# An antibody Fv against a DUF177 domain-containing protein

The binder covers a surface of helices, strands and loops on a DUF177 domain-containing protein from unclassified Flavobacteriales. Aromatic and aliphatic side chains lie there beside acidic ones.

Target sequence: MYSLKLNKENFNKKIKFEISDEFFETYTFDRFENAKLQISLFLERKGVSSNYLLKFKLEGILIDIACDICGDNLDFKINNETEFIVKESTKINNSDDEIIFIDPKQKVIELNQFFYELIYISIPQRITHETSKSECNIEMLRLIEKYKENKKIDTSSWDKLKELKID

Starting Fv: VH: QVQLVQSGAEVKKPGASVKVSCKASGYISRFYNLHWVRQAPGQRLEWMGWILLYYGNTRYSQKFQDRVTITRDTSTTTAYMELSSLRSEDTAVYYCALKNAVYSYTTLDIWGQGTMVTVSS VL: DIVMTQSPDSLAVSLGERATINCKSSQSLLDKDVDLSYLAWYQQKPGQPPNLLIYWASYRYSGVPDRFSGSGSGTDFTLTISSLQAEDVAVYYCHQNYSPPETFGGGTKVEIK

Predicted complex (target, then binder):
């Protein structure tokens, strides 16, 4: 799914990943049906140290989350960051969750669980129209229906594009 | 190194359920996923599903998804596999195994000893 | 589902001779982004769980003797035991973790001739 080569070309630059629908089929979430997420990765090597810093930044929108007050769906904008220390070591007995030990012969690191964890921790326990800086009510739905009408064509994702009822 | 110790052998009748336990002896990083794999006598290994031990998310083989439930108890570092509506063809050794999600190039590198489940009338 | 086909079903080899086991997948196991095939080899002795030998088609797992080697990419893979030892008598399985459900080959039983 998502992997990164640990070569000189990938150190000290930002690498962007678009999170696919296939990822969510494997790593499922109960809180939303759809999402448009991007994760940026920065792999930082400090000098000749065998240590790296692995930095992640999540940006995007979770789609069709139920408001915890009114039950109406809303779209929720999320942003978060996390980082890990990666140490090269021939002893691959991880006793510390904050430090990732990898074999120096390892050329690739798998990113899927880092992505899952970052998304998981970025979802607040409580999501409401107030916390999303929107309002629960009919007026808001009316405005959203106008925007959805302008975005009626769904070419590459689920056919969940809601048709507006008869004008 | 982490060791996986499974519950003992079981004999069941058709239509019953079985619940096999798999206890980790030692520390498990949150980057380990636990898999269940079975092997009928003289047959190939058959993957059943996995669980993200830390988060509890599960993925099942479509063959088993109607009958299998994988759970865990984080306080005892124990995973469970329950198979319902047993048939004679479910007679097999059931293994739990660990995969490190960061090193998914390393597939199933730590295995439990296996649990024999015999289904007979 | 990705079908894994091993050949031969059984193999008898004299001590110190080469054993060669083949595995073919119904779909490519190659991840083009990292240029690696998600193919593993396991050894299983009677009454024991499988032991990992090879991952990414050709990388020996820690502690595995260097007489074990893997080769191949995409759909065709080979496990070679360069000089068979008595302790190598076992059943050998290939395994793909490219796409769920993960699947195993039918096994190859290796015996001393």
């Amino acid at each position: 799914m998502y992997s990164l080569k640990l070569n000189k070309e990938n150190f000290n630059k930002k690498i962007k990943f678009e999170i696919s629908d296939e990822f969510f089929e494997t790593y499922t979430f109960d809180r939303f049906e759809n999402a448009k997420l991007q994760i940026s990765l920065f792999l930082e090597r400090k000098g000749v140290s065998s240590n790296y810093l692995l930095k992640f930044k999540l940006e995007g929108i979770l789609i069709d989350i139920a408001c915890d007050i009114c039950g109406d769906n809303l779209d929720f904008k999320i942003n978060n960051e996390t980082e890990f220390i990666v140490k090269e070591s021939t002893k691959i007995n991880n006793s510390d969750d904050e430090i990732i030990f990898i074999d120096p012969k390892q050329k690739v690191i798998e990113l899927n669980q880092f992505f899952y964890e970052l998304i998981y921790i970025s979802i607040p326990q409580r999501i409401t129209h107030e916390t999303s800086k929107s309002e629960c009510n009919i007026e808001m739905l009316r405005l959203i229906e106008k925007y959805k009408e302008n975005k009626k064509i769904d070419t590459s994702s689920w056919d969940k594009l809601k048709e507006l009822k008869i004008d | 190194q982490v060791q996986l110790v499974q519950s003992g052998a079981e004999v069941k009748k058709p239509g019953a359920s079985v619940k096999v336990s798999c206890k980790a002896s030692g520390y498990i990083s949150r980057f380990y996923n636990l898999h269940w794999v079975r092997q009928a006598p003289g047959q190939r290994l058959e993957w059943m599903g996995w669980i993200l031990l830390y988060y509890g998310n599960t993925r099942y083989s479509q063959k088993f998804q109607d009958r299998v439930t994988i759970t865990r108890d984080t306080s005892t570092t124990t995973a469970y596999m329950e198979l319902s509506s047993l048939r004679s063809e479910d007679t097999a050794v059931y293994y739990c195994a660990l995969k490190n999600a960061v090193y998914s190039y390393t597939t199933l590198d730590i295995w439990g000893q296996g649990t024999m489940v015999t289904v007979s009338s | 589902d990705i079908v894994m086909t091993q050949s031969p079903d059984s193999l008898a080899v004299s001590l110190g001779e080469r054993a060669t086991i083949n595995c073919k997948s119904s779909q490519s196991l190659l991840d083009k982004d990292v240029d690696l095939s998600y193919l593993a080899w396991y050894q299983q002795k009677p009454g024991q769980p499988p032991n990992l030998l090879i991952y990414w088609a050709s990388y020996r797992y820690s502690g595995v003797p260097d007489r074990f080697s893997g080769s191949g990419s995409g759909t065709d893979f080979t496990l070679t035991i360069s000089s068979l030892q008595a302790e190598d008598v076992a059943v050998y399985y290939c395994h793909q973790n490219y796409s769920p459900p993960e699947t195993f080959g039918g096994g190859t039983k290796v015996e001393i001739k």

Numbering is sequential along each chain, not by an antibody scheme. All structures and outcomes here are computed rather than measured. Each variant is built on and compared with the reference, the best design so far.

## The heavy-chain loops and their surroundings

Heavy-chain N100R/A101G/Y103L, placed in the reference, shifts predicted binding very unfavorably. In the reference, Asn100 grazes target Asn94, Ala101 rests on target Gln113, and Tyr103 lies against target Ile92, Phe101 and Ile102. The variant has no reliable pose, so the cause is unresolved.

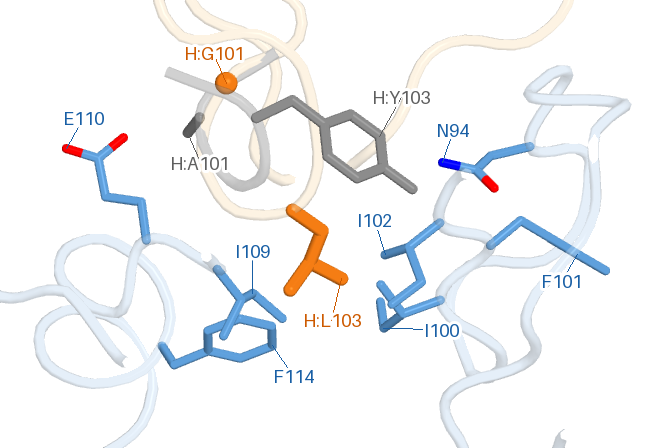
Heavy-chain Y103L/A101G laid onto the earlier pose near target Ile100, Phe101 and Ile102, with old side chains gray, new ones orange and target residues blue. These views use one predicted model apiece and draw its polar contacts as dashes; a bond that most other predictions lack is treated as absent in the text.

The heavy-chain S29G/L52F/S104V variant's predicted affinity sinks far below the reference. Beforehand, Leu52 sits against target Tyr27 and Tyr116, Ser29 brushes Asn94 and Asp97, and Ser104 has no lasting contact. Phenylalanine might crowd the tyrosines, but no dependable pose emerges to check this.

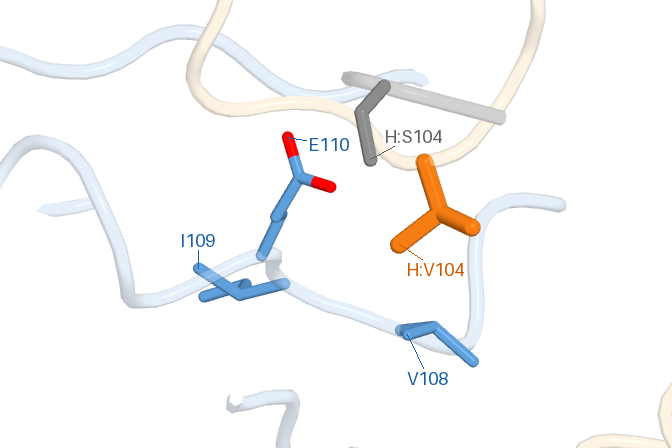
Heavy-chain S104V beside target Val108, Ile109 and Glu110.

Under heavy-chain L52M/Y103T, predicted affinity goes up sharply, and this becomes the reference. Met52 keeps target Tyr27 and Tyr116 and also reaches Gln113, plausibly because it is longer and more flexible than leucine. Thr103 trades the tyrosine's hydrophobic contacts for a backbone hydrogen bond to target Gln106. Heavy-chain Asn33 gains a hydrogen bond to Gln113. The two changes share the credit.

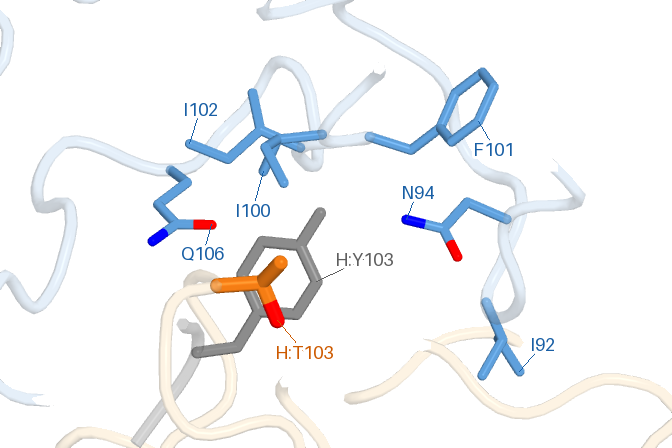
Heavy-chain Y103T among target Ile92, Phe101, Ile102 and Gln106.

Heavy-chain Y27Q/I110H leaves predicted binding about where it was and is not kept. Heavy-chain Tyr27 lies on target Asn94 and Ser95 and hydrogen-bonds to Asp97, whereas glutamine rests on Asn93. His110 skims Asn93, where isoleucine had no stable contact. This polar loop seems to accept either arrangement.

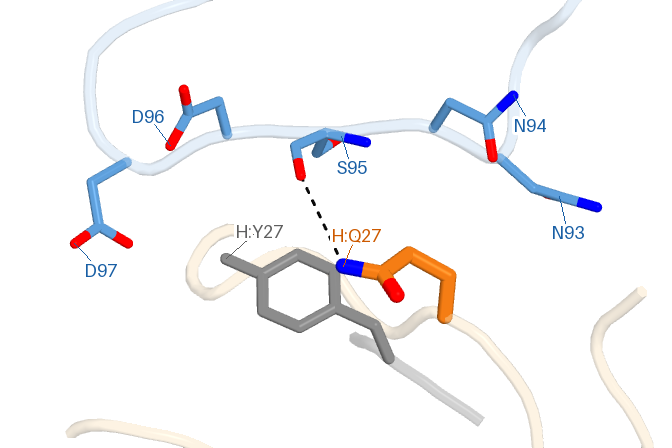
Heavy-chain Y27Q by the target loop from Asn93 to Asp97.

With heavy-chain S29F and light-chain Y55K, predicted affinity falls far below the reference. The original residues only graze the target, Ser29 at Asn94 and framework Tyr55 at Asp103. No trustworthy pose results, and such faint contacts do not explain the loss.

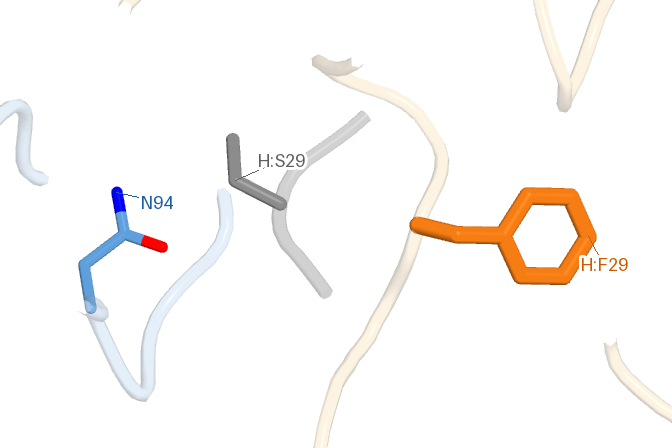
Heavy-chain S29F laid onto the earlier pose near target Asn94.

Under heavy-chain Y105K alone, predicted affinity drops steeply. Tyr105 just brushes target Asp103, and the lysine variant finds no convincing pose. A positive charge may sit poorly near target Lys105, or the change may disturb CDR-H3 itself.

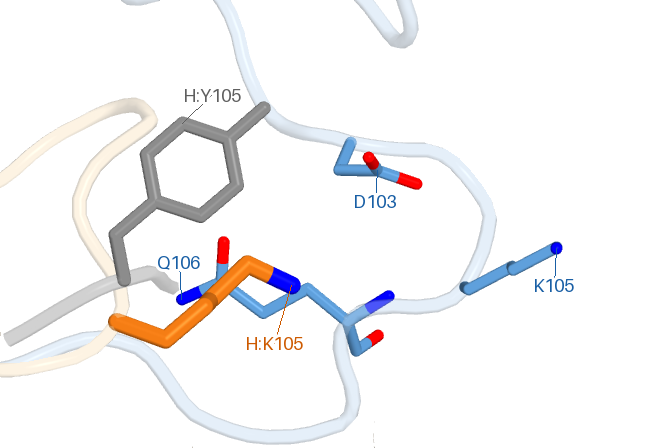
Heavy-chain Y105K laid onto the earlier pose near target Asp103, Lys105 and Gln106.

Heavy-chain N33D/N57E/T103Y shifts modelled binding very unfavorably. All three original residues make hydrogen bonds: Asn33 to target Gln113, Asn57 to Thr28, and the Thr103 backbone to Gln106. Replacing neutral amides with acids removes hydrogen-bond donors and adds charge facing an already acidic surface. That may matter, but the pose is too uncertain to tell.

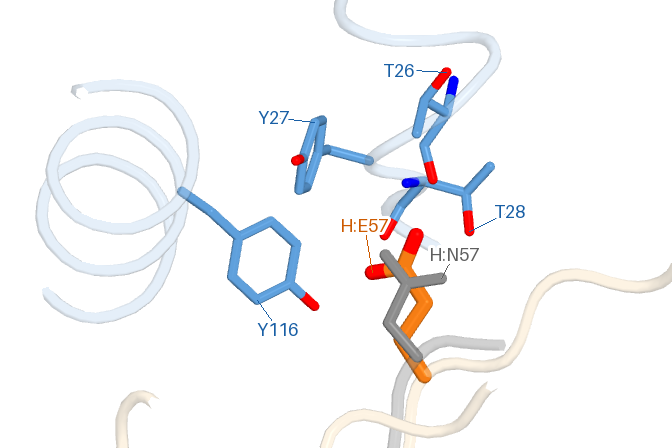
Heavy-chain N57E laid onto the earlier pose near target Thr26, Tyr27, Thr28 and Tyr116.

## The light-chain edge and the acidic patch

The light-chain D33N variant's predicted affinity rises above the reference, which it replaces. Asp33 grazes target Lys5, while Asn33 grazes Ser3. Light-chain Asp31 gains a hydrogen bond to Ser3 and heavy-chain Tyr105 settles on Ile92, though light-chain Leu36 leaves Val108. Removing one of CDR-L1's closely spaced negative charges may help the loop settle against the target's N-terminus.

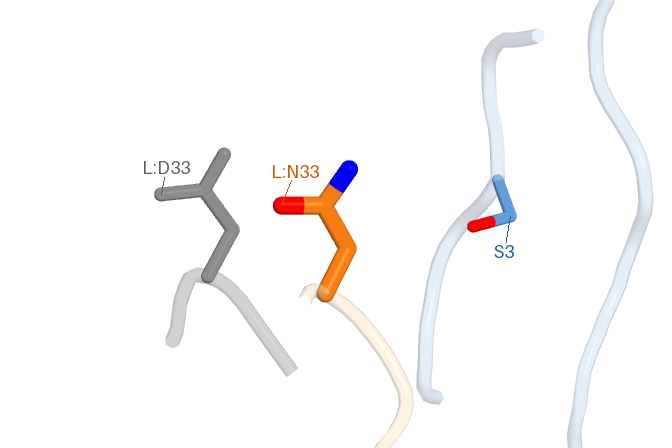
Light-chain D33N beside target Ser3.

Under light-chain R60K, predicted affinity holds steady, and the reference stays. Arg60 only skims target Lys105, and lysine keeps the charge without any lasting contact. Heavy-chain Tyr32 loses a hydrogen bond to target Asn94 at no evident cost.

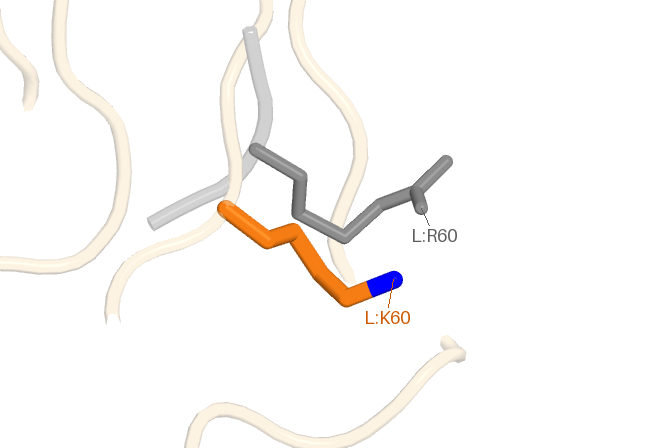
Light-chain R60K, with no target residue close enough to draw.

Heavy-chain R30I/Y54S/T106I shifts predicted binding very unfavorably. Arg30 forms salt bridges with target Asp97 and Glu117. Isoleucine keeps packing and a backbone hydrogen bond at Asp97 but cannot pair with either charge. Ile106 loses threonine's contact with target Glu110, and position 54 has no stable contact either way. The missing salt bridges are the likeliest cause, though they are not tested alone.

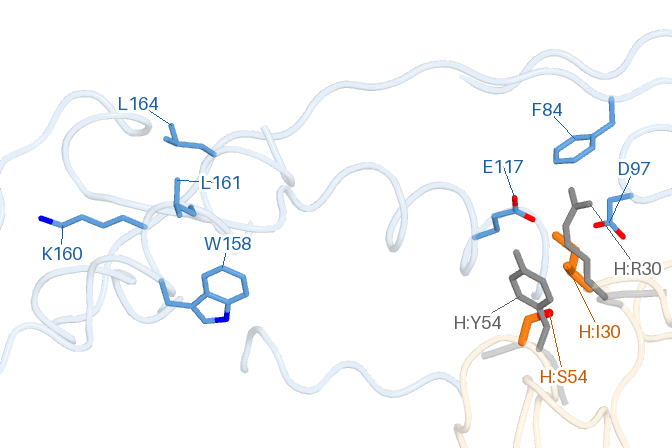
Heavy-chain R30I/Y54S with target Phe84, Asp97, Glu117 and Trp158.

The light-chain Y59F variant's predicted affinity stays level with the reference, and the change is dropped. Phenylalanine still lies on target Gln106 and adds Lys105, suggesting that the tyrosine hydroxyl is dispensable.

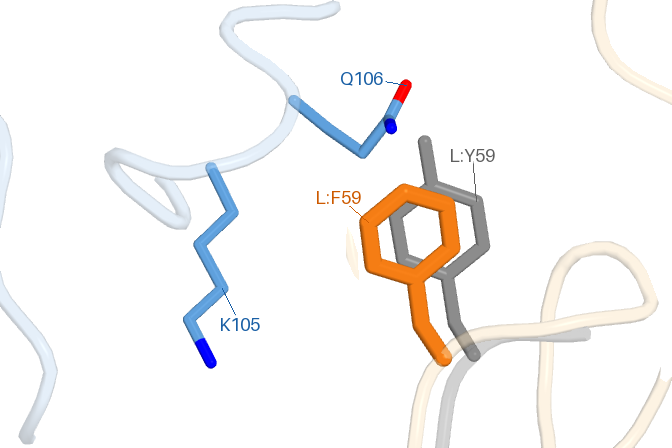
Light-chain Y59F beside target Lys105 and Gln106.

## The helix face and adjoining strands

Under heavy-chain Y55G/S104E, predicted affinity goes far down. Tyr55 spreads across target Tyr116, Glu117 and Tyr120 and hydrogen-bonds to Glu117, while glycine hardly reaches Tyr116. Glu104 stays on target Gln106, now bonding through its backbone. Heavy-chain Asn33 also loses its bond to Gln113. Uncovering the aromatic helix face probably accounts for much of the loss.

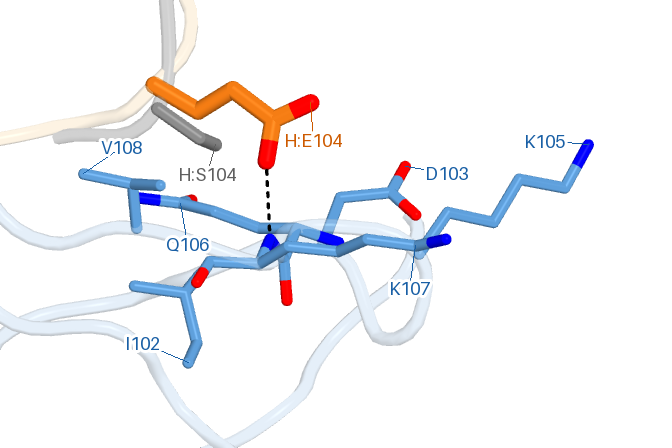
Heavy-chain S104E among target Asp103, Lys105, Gln106 and Val108.

Heavy-chain M52L/T103Y, which restores both starting residues, shifts predicted binding unfavorably. Leu52 no longer reaches target Gln113. Tyr103 regains Ile92, Phe101 and Ile102, where threonine by now only brushes Ile100, Phe101 and Val108. The pose moves, however, separating heavy-chain Tyr27 from target Ser95 and Asp97, and heavy-chain Phe31 from Phe84. Extra local packing may come at the expense of CDR-H1's fit.

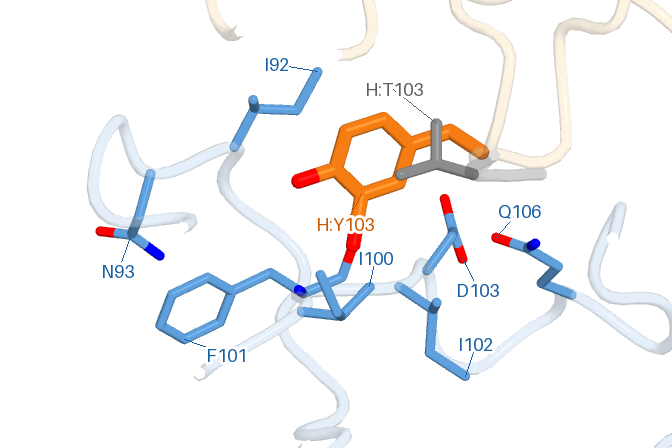
Heavy-chain T103Y among target Ile92, Ile100, Phe101 and Ile102.

With heavy-chain F31H/Y105E and light-chain Y38R, predicted affinity rises above the reference, and all three are carried forward. His31 keeps phenylalanine's packing on target Phe84, Ile100 and Phe114 and adds hydrogen bonds to Glu117 and the Asp97 backbone. A polar ring appears to suit this border between hydrophobic and acidic residues. Arg38 turns tyrosine's hydrogen bond with target Glu110 into a salt bridge and contacts Met1.

Glu105 lies against Glu110, whereas tyrosine touched Ile92, and Arg38 may offset this pairing of like charges. Heavy-chain Ser29 gains a backbone-to-backbone hydrogen bond with target Asn94, while heavy-chain Arg30 stops packing on Glu117. No change is isolated as the source of the gain.

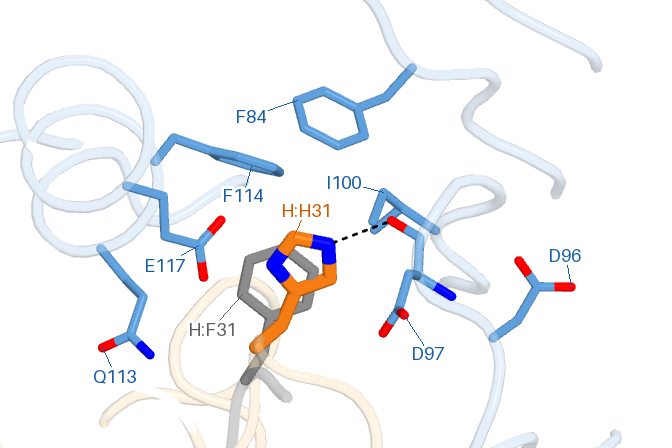
Heavy-chain F31H among target Phe84, Asp97, Ile100, Phe114 and Glu117.

## The Asn94 loop and the tyrosine patch

Under heavy-chain I28T/D109R, predicted affinity goes down. Thr28 loses isoleucine's faint contact with target Asn94, and Arg109 grazes Ile92 and Asn93, where aspartate grazed only Ile92. Heavy-chain Ser104 gains hydrogen bonds, but heavy-chain Val2 and Ser29 lose their hold on Asn94. The cost seems indirect, arising from a looser grip on this loop.

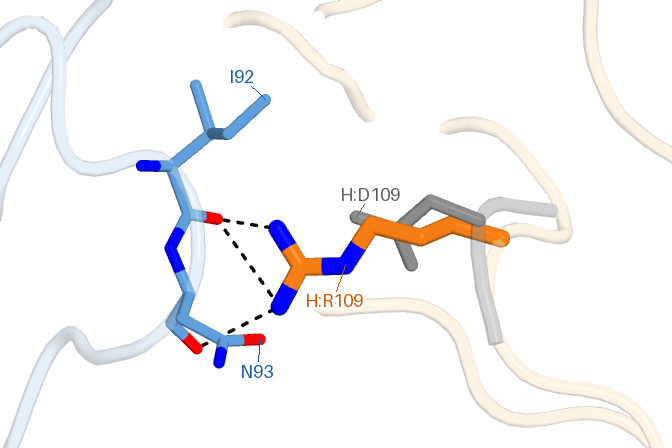
Heavy-chain D109R near target Ile92 and Asn93.

Heavy-chain I28N/N57I with light-chain Y59F shifts computed binding unfavorably. Ile57 still contacts target Tyr116 but cannot make asparagine's hydrogen bonds to the side chain and backbone of Thr28. Asn28 skims target Asn93 and Ser95 to Asp97 in place of Asn94, and heavy-chain Tyr27 loses its bond to Asp97. Phe59 stays on target Gln106 and was neutral alone earlier, so the heavy-chain changes are the likelier cause.

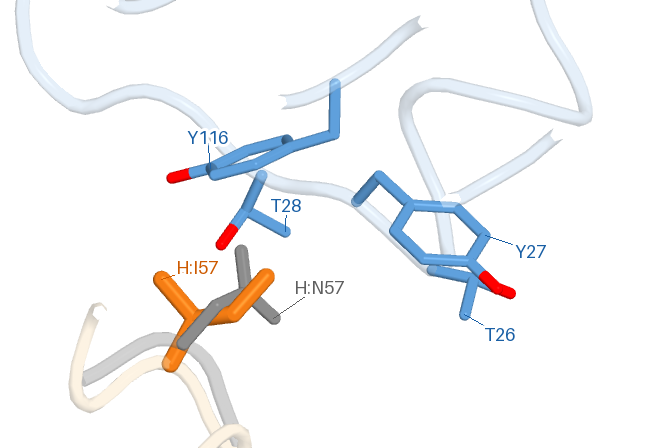
Heavy-chain N57I among target Thr26, Tyr27, Thr28 and Tyr116.

With heavy-chain Y54L/Y55W and light-chain Y55K, predicted affinity sinks far below the reference. Trp55 retains the packing on target Tyr116, Glu117 and Tyr120 and adds a hydrogen bond to Glu117. Position 54 still has no lasting contact. Light-chain Lys55 exchanges packing on target Gln106 for a salt bridge with Asp103. These contacts explain the drop poorly, although heavy-chain Val2 and Ser29 again release Asn94.

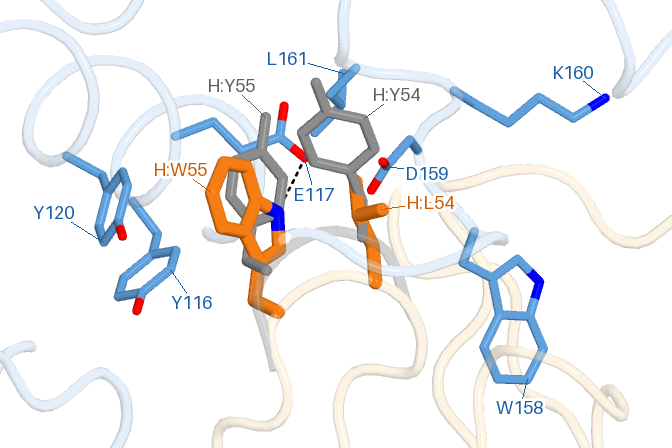
Heavy-chain Y55W/Y54L with target Tyr116, Glu117, Tyr120 and Trp158.

## The whole interface

The best design carries heavy-chain F31H/L52M/Y103T/Y105E and light-chain D33N/Y38R. Its interface is modelled with confidence, and its predicted binding is far better than that of the start.

Final Fv: VH: QVQLVQSGAEVKKPGASVKVSCKASGYISRHYNLHWVRQAPGQRLEWMGWIMLYYGNTRYSQKFQDRVTITRDTSTTTAYMELSSLRSEDTAVYYCALKNAVTSETTLDIWGQGTMVTVSS VL: DIVMTQSPDSLAVSLGERATINCKSSQSLLDKNVDLSRLAWYQQKPGQPPNLLIYWASYRYSGVPDRFSGSGSGTDFTLTISSLQAEDVAVYYCHQNYSPPETFGGGTKVEIK

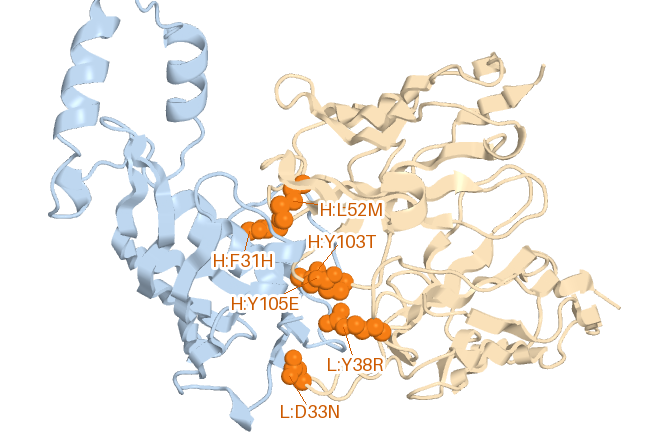
The final complex, with the target pale blue, the binder pale orange and side chains that differ from the start as orange spheres.

In the heavy chain, the predictions favor a positive Arg30 by target Asp97 and Glu98, a polar ring at 31 between the hydrophobic patch and Glu117, and a small Ser29 against the Asn94 loop. They favor neutral amides at 33 and 57 for target Gln113 and Thr28, and Tyr55 across Tyr116 and Tyr120. Flexible Met52 is favored together with small Thr103.

In the light chain, they favor neutral Asn33 near the target's N-terminus and Tyr55 on Gln106. Arg38 facing target Glu110 is favored in combination with heavy-chain His31 and Glu105. Conservative changes at light-chain 59 and 60 matter little.

The predictions disfavor lysine at heavy-chain 105 even on its own. They also disfavor combinations that remove Arg30's charge, strip the ring from heavy-chain 55, replace heavy-chain Asn57 or put lysine at light-chain 55. New local contacts tend not to pay when CDR-H1 loses its hold on the target loop from Asn94 to Asp97.